# Designing a nanobody against a RelE/StbE family toxin

Target, a bacterial RelE/StbE family addiction module toxin: MTVVYLESARKQLKRLDNSIRRRILDYMDEVAQLKNPESRGKMLVGKLHGFWRYRVGDYRILCRINDKALVITVIKLGHRSAVYNA

Starting nanobody: QVQLVESGGGLVQAGGSLRLSCAASGIISNLIAMGWYRQAPGKERELVAGIETYIGETYYADSVKGRFTISRDNAKNTVYLQMNSLKPEDTAVYYCAALDIFADEPNYWGQGTQVTVSS

Backbone model:
Amino acid sequence: MTVVYLESARKQLKRLDNSIRRRILDYMDEVAQLKNPESRGKMLVGKLHGFWRYRVGDYRILCRINDKALVITVIKLGHRSAVYNA
Amino acid sequence: QVQLVESGGGLVQAGGSLRLSCAASGIISNLIAMGWYRQAPGKERELVAGIETYIGETYYADSVKGRFTISRDNAKNTVYLQMNSLKPEDTAVYYCAALDIFADEPNYWGQGTQVTVSS
Repeated sequence: MTVVYLESARKQLKRLDNSIRRRILDYMDEVAQLKNPESRGKMLVGKLHGFWRYRVGDYRILCRINDKALVITVIKLGHRSAVYNA
Repeated sequence: QVQLVESGGGLVQAGGSLRLSCAASGIISNLIAMGWYRQAPGKERELVAGIETYIGETYYADSVKGRFTISRDNAKNTVYLQMNSLKPEDTAVYYCAALDIFADEPNYWGQGTQVTVSS
């Protein structure tokens, strides 16, 4: 599959330290090479079908997977620290 | 924390229209979707409409398709529910809900706004 980054995700990646940005980019490239990319992710429950979430360290990565187009669209990153404060 | 504030509910005659608003504030950077649920007396709460924050993909319950439109103002972090051709069956308390990237189901809720549709 091909990985595409939405502008929102590109802006977030641009602000990261080089090491974490590269780790996220490499992770998504590995996921896209899998026979079943969904196997490493978690589908979000409810009416937002086709949205998948991955984890890299303290980050969550929201994606939309299009099996017909063979495209994984990275939509947004989230940082885990906000969860502990909730 | 995320705070959701609804407005726009009220009493309207069948066939009329209302526009609900929900403004999100607080630590909203991790929100990935917002939407509207409704609950009539003696019934379970149901999802009416939802919108994904970044792509803008929408969802509607079958009972409201073609009559209700959800939209989002990105600059104001506000979602709207335009409710047209209202029916008495639409009478309910309407709740704004939000989903953050770490949750599996909506984890922030407004206090609700009453919508009453008279025949």

The site centred on the toxin's strands, where hydrophobic F51, L62 and I75 lay among basic R53, R60, R64 and K76. The binder's CDR2 sat near target F51 and I75, and its CDR3 reached target R53 and the G78 to R80 stretch. Numbering is sequential along each chain and follows no antibody scheme.

All structures and outcomes here were computed rather than measured, so real binding may differ.

## 1. L31->H + E57->Q + F102->Y

L31->H + E57->Q + F102->Y greatly underperformed the starting design in silico and gave no reliable pose. Binder E57 had paired with target R64, and binder F102 had rested against target R60 and G78 to R80. Losing the charge or adding a ring hydroxyl may have hurt.

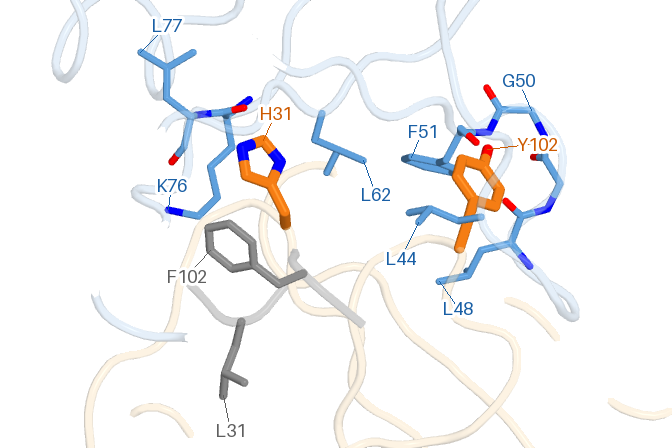
F102->Y and L31->H are overlaid on the earlier pose, with old side chains gray, new ones orange, and target residues including F51, L62 and K76 blue. Each close-up shows one of several predicted models, with close polar atoms joined by dashes; the text goes by what most predictions agree on, which may be fewer bonds.

## 2. Y54->E + I55->L

Y54->E + I55->L was predicted to bind more tightly and became the running best. Where tyrosine had hydrogen-bonded to target K76, glutamate formed a salt bridge and also hydrogen-bonded to target S8. Leucine kept target I75 and exchanged R64 for the hydrophobic L6 and F51. Either improved chemical match could have helped, as could new CDR1 hydrogen bonds to target K76 and H79.

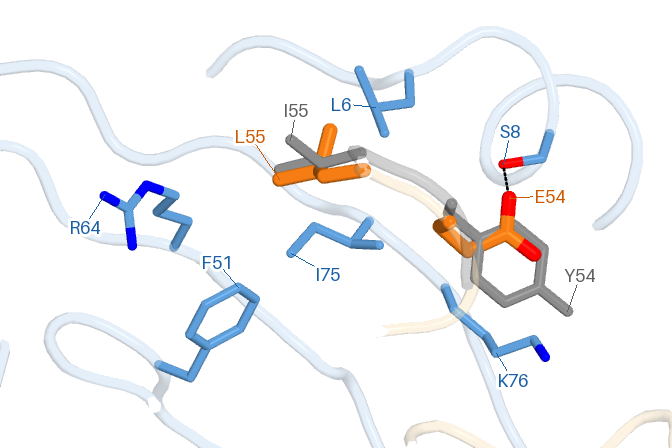
Y54->E and I55->L are shown with target L6, S8, F51, I75 and K76.

## 3. L31->E + L55->G + A103->D

With L31->E + L55->G + A103->D, the modelled interaction got weaker. Glycine had no side chain to cover target L6, F51 and I75, binder position 31 lost its backbone hydrogen bond to target K76, and the pose shifted.

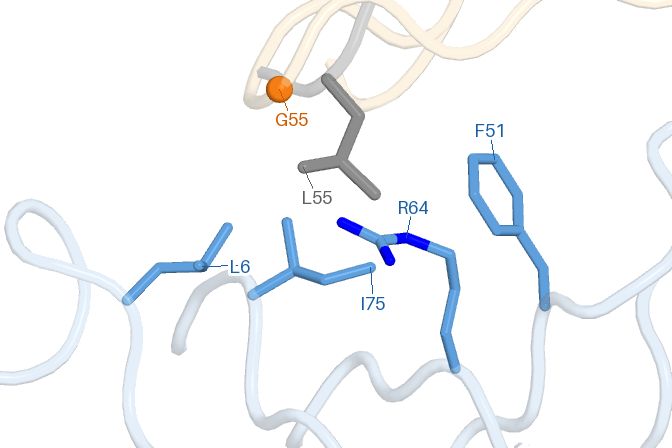
L55->G is shown with target L6, F51 and I75.

## 4. E54->Y + A103->E

E54->Y + A103->E was computed to be unfavorable. Restoring tyrosine gave up the salt bridge to target K76 and the hydrogen bond to S8, while binder position 103 kept its backbone bond. This supported an acid at 54 without isolating its effect.

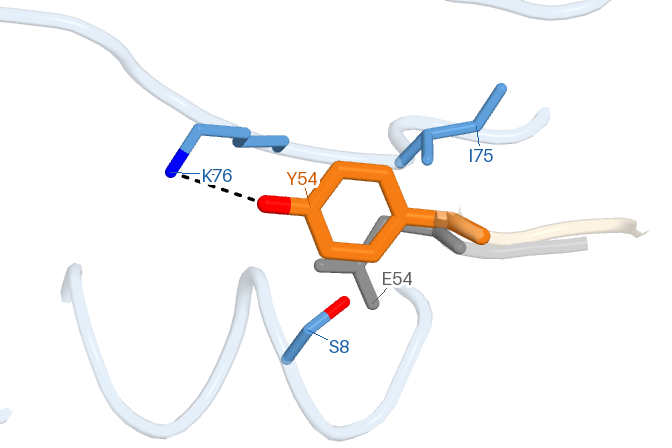
E54->Y appears beside target S8, I75 and K76.

## 5. E54->G + Y59->H + F102->L

The mutant E54->G + Y59->H + F102->L was expected to be a much weaker binder. It could not be placed with confidence. It removed the acid facing target K76 and altered packing residues facing target K47 and R60, so several losses may have combined.

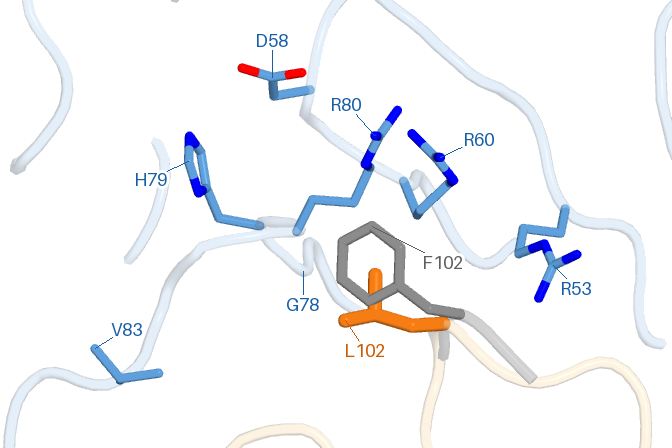
F102->L appears with target R60, G78, H79 and R80.

## 6. S29->F + I101->L

S29->F + I101->L was predicted to bind far more weakly. Leucine kept target R60 and L62 but traded G78 for packing against R53. Phenylalanine reached target Y84, while neighbouring binder N30 lost its hydrogen bond to target H79. Either reshaping may have spoiled a close fit.

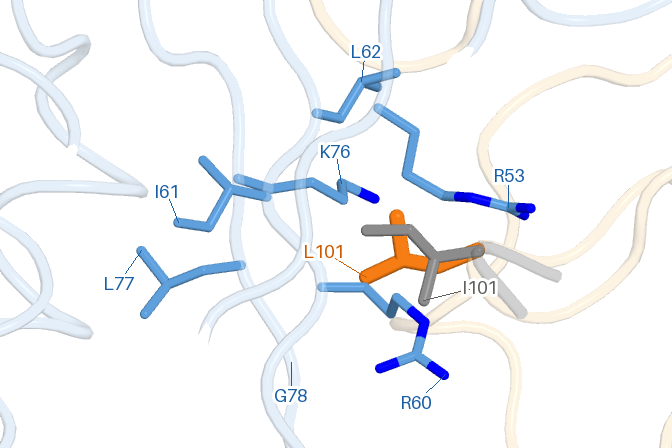
I101->L is drawn among target R53, R60, L62 and G78.

## 7. I27->L + F102->G + Y108->L

I27->L + F102->G + Y108->L underperformed in silico. Glycine made a backbone hydrogen bond to target R53, but the ring's packing against target R60 and G78 to R80 disappeared, probably the main cost. Binder L27 reached target A86, and position 108 still made no lasting contact.

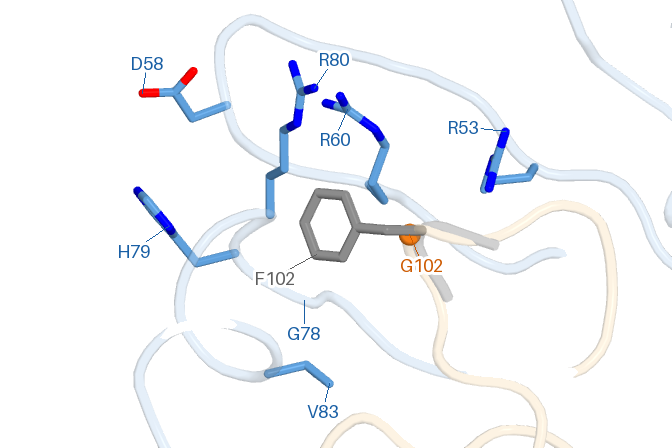
F102->G is shown with target R53, R60 and G78 to R80.

## 8. I101->T + F102->W

The modelled interaction got much weaker with I101->T + F102->W. No dependable pose emerged. Polar threonine may have suited target L62 poorly, and tryptophan may have been too large for the phenylalanine site.

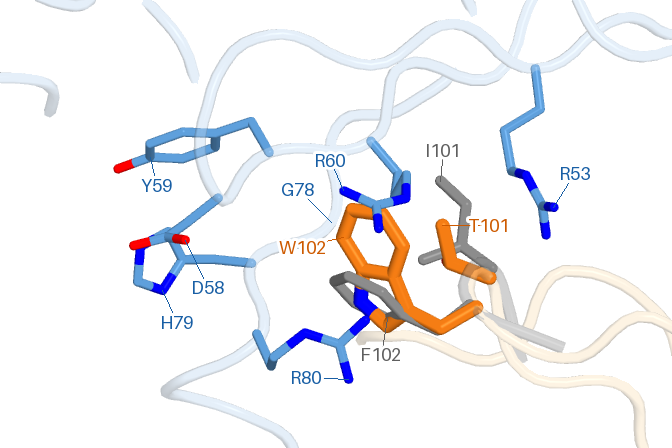
I101->T and F102->W are overlaid on the earlier pose near target R53, R60 and H79.

## 9. S29->D + E52->I + T53->I

S29->D + E52->I + T53->I outperformed the running best in silico and replaced it. Binder I52 touched target L48 as well as F51, plausibly suiting that hydrophobic patch better than glutamate had. Binder D29 kept the backbone bond to target K76, and binder I53 made no stable contact. Nearby, binder Y59 gained target L48, and binder Y60 formed a backbone hydrogen bond with target K47. No single replacement could be credited.

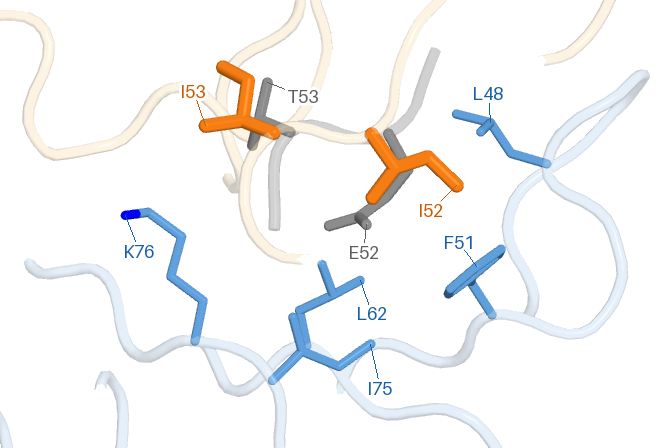
E52->I and T53->I appear with target L48, F51 and K76.

## 10. I101->T + D104->E

I101->T + D104->E was computed to be strongly unfavorable, and its placement was uncertain. Threonine again reduced the hydrophobic surface available to target L62, while the longer acid may have disturbed the salt bridges to target K42 and R53.

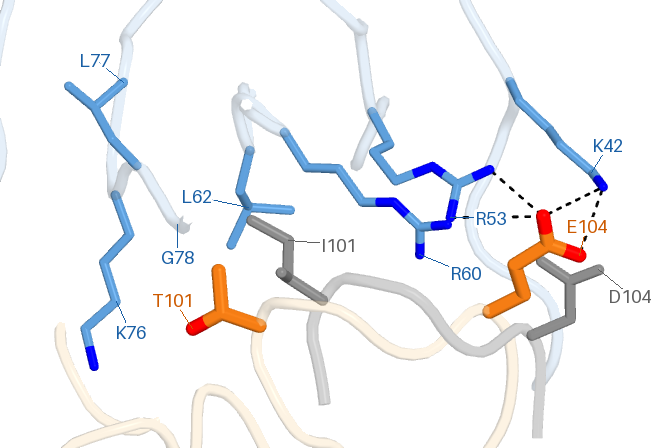
I101->T and D104->E are drawn with target K42, R53, R60 and L62.

## 11. I52->M + E54->S + L55->T

Much weaker binding was predicted for I52->M + E54->S + L55->T. Methionine preserved the contacts with target L48 and F51. The likelier causes were serine, which lost the bonds to target S8 and K76, and threonine, which no longer reached target F51.

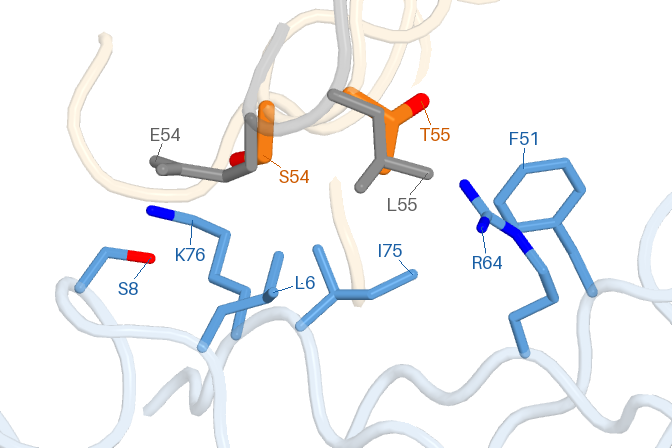
E54->S and L55->T appear beside target S8, F51, I75 and K76.

## 12. E54->P + Y59->S + L99->I

E54->P + Y59->S + L99->I was expected to be a weaker binder. Proline retained only target I75, serine merely grazed target K47, and binder Y60 and D62 lost their hydrogen bond and salt bridge to that lysine. New packing by binder I99 against target K47 and L48 apparently did not compensate.

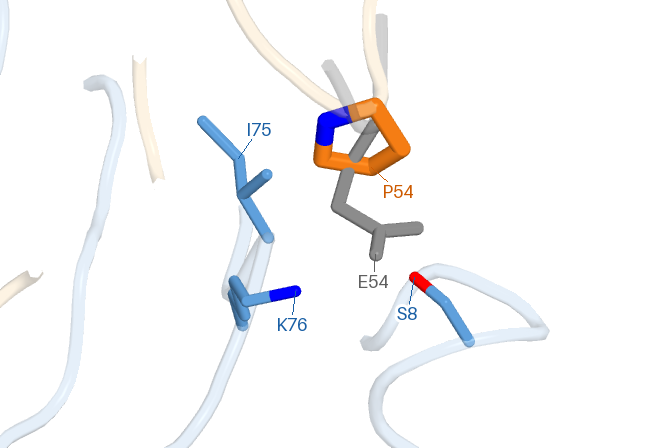
E54->P is shown with target S8, I75 and K76.

## 13. L55->K + D104->G

L55->K + D104->G underperformed by a wide margin in silico. Glycine removed the salt bridges to target K42 and R53. Lysine lost target F51 and brought positive charge to an already basic surface, probably adding to the penalty.

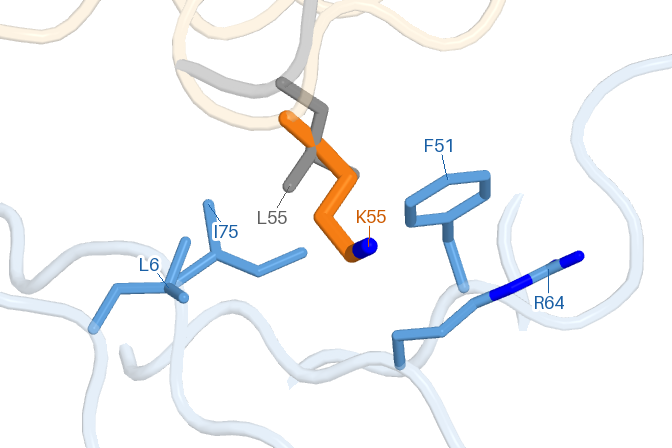
L55->K is drawn with target F51, R64 and I75.

## 14. I27->W + D104->E

After I27->W + D104->E, the modelled interaction got weaker. Glutamate kept the salt bridges to target K42 and R53, and tryptophan made no lasting contact, so local contacts explained little. Elsewhere, binder Y60 and D62 lost their bonds to target K47.

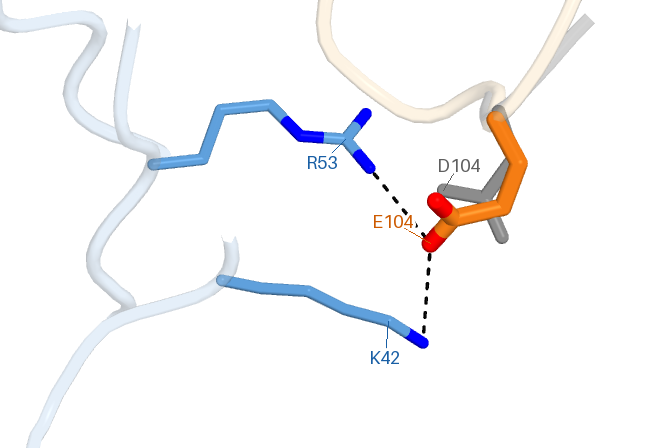
D104->E appears with target K42 and R53.

## 15. I32->L + L55->N + E57->D

I32->L + L55->N + E57->D was predicted to bind much more weakly and yielded no trustworthy pose. Possible causes were altered branching against target L62, a polar amide facing target F51 and I75, and a shorter reach toward target R64.

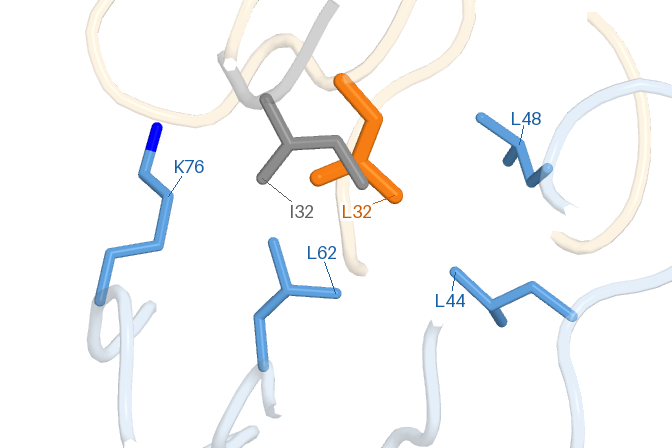
I32->L is shown among target L44, L48, L62 and K76.

## 16. L55->H + L99->D

L55->H + L99->D was computed to be highly unfavorable. Histidine still touched target F51 and I75, though with a more polar surface. Binder D99 paired with target K47 while binder Y60 and D62 lost it, suggesting that the new salt bridge competed with existing bonds.

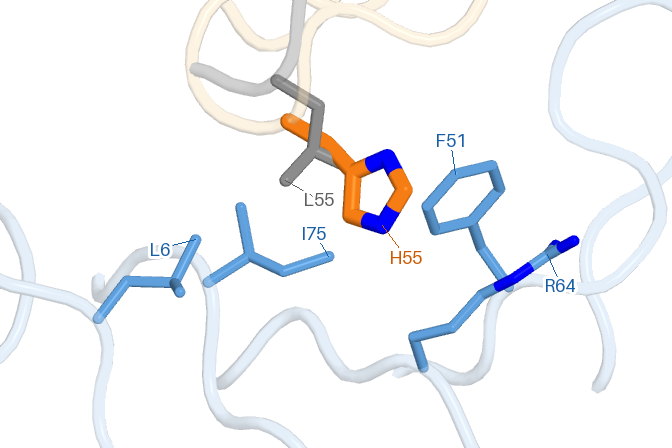
L55->H appears beside target F51 and I75.

## 17. I101->L + F102->Y

A far weaker binder was expected from I101->L + F102->Y. Yet leucine touched more of the target, and tyrosine added hydrogen bonds to the backbone of target G78, H79 and R80. Binder D62 lost its salt bridge to target K47, but the contacts did not explain so large a drop.

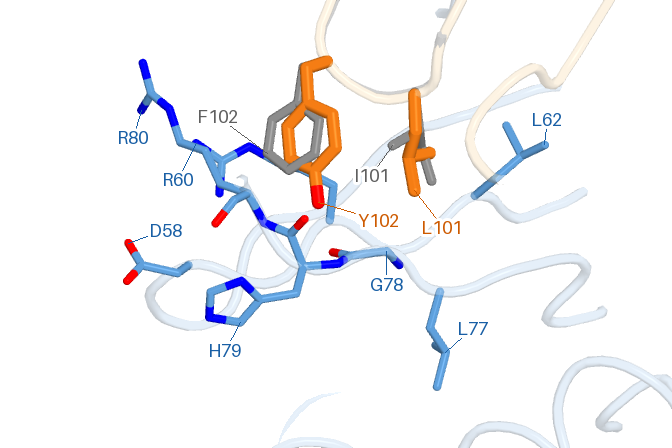
I101->L and F102->Y are drawn with target R60, L62 and G78 to R80.

## 18. I27->Q + E54->S + Y108->V

In silico, I27->Q + E54->S + Y108->V underperformed. Binder positions 27 and 108 had little or no target contact before or after. That pointed to serine, short and uncharged, which lost glutamate's bonds to target S8 and K76.

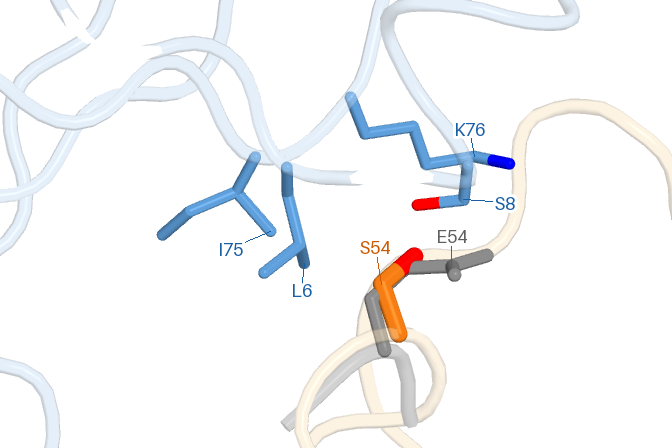
E54->S is shown with target L6, S8, I75 and K76.

## 19. D29->I + E57->Y + L99->W

D29->I + E57->Y + L99->W made the modelled interaction much weaker. Tyrosine exchanged the salt bridge to target R64 for packing, and tryptophan lay against target L44 and L48. Meanwhile binder I52 lost target L48, and binder L55 lost target I75. Lost negative charge and added bulk may both have hurt.

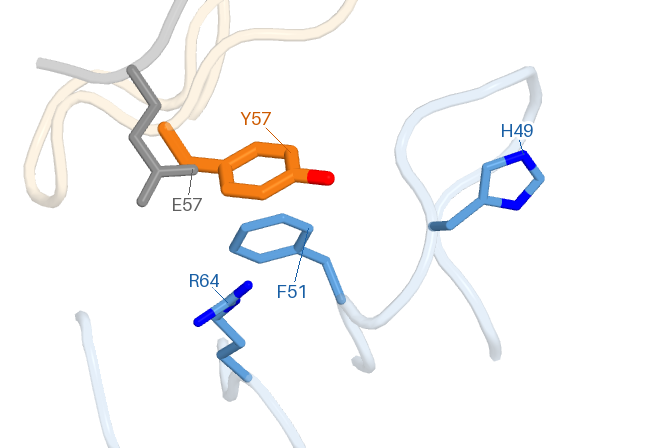
E57->Y appears with target H49, F51 and R64.

## What this target wanted from a binder

The best design combined S29->D + E52->I + T53->I + Y54->E + I55->L, from mutants 2 and 9. It had a confidently modelled interface and was predicted to bind far more tightly than the start.

Final sequence: QVQLVESGGGLVQAGGSLRLSCAASGIIDNLIAMGWYRQAPGKERELVAGIIIELGETYYADSVKGRFTISRDNAKNTVYLQMNSLKPEDTAVYYCAALDIFADEPNYWGQGTQVTVSS

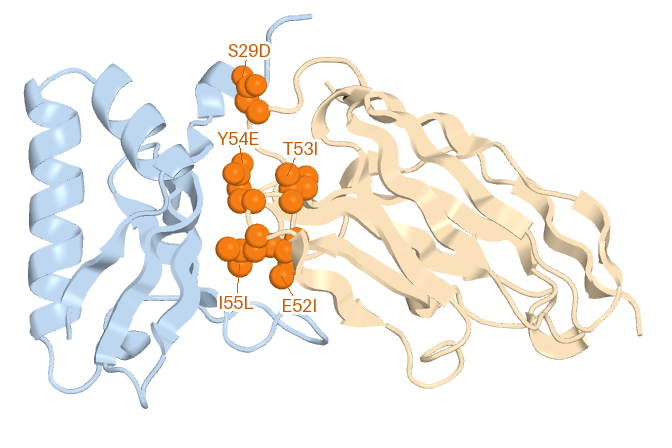
The whole final complex shows the target in pale blue, the binder in pale orange, and side chains that differ from the start as orange spheres.

The predictions favored acids facing the target's basic residues: binder E54 with target K76, E57 with R64, D62 with K47, and D104 with K42 and R53. Between them, they favored aliphatic side chains at binder positions 52 and 55, covering target L48, F51 and I75, with binder I32 and Y59 packing nearby. In CDR3, they favored keeping I101 and F102 against target R60 and G78, alongside the loop's backbone bonds to target R53. Every mutant that altered either residue underperformed in silico, although each carried several replacements.

The predictions argued against removing those acids, putting glycine or a polar residue at binder position 55, and assuming that similar side chains were interchangeable at 101, 102 or 104. They also disfavored mutants that gained contacts while giving up the framework's bonds to target K47.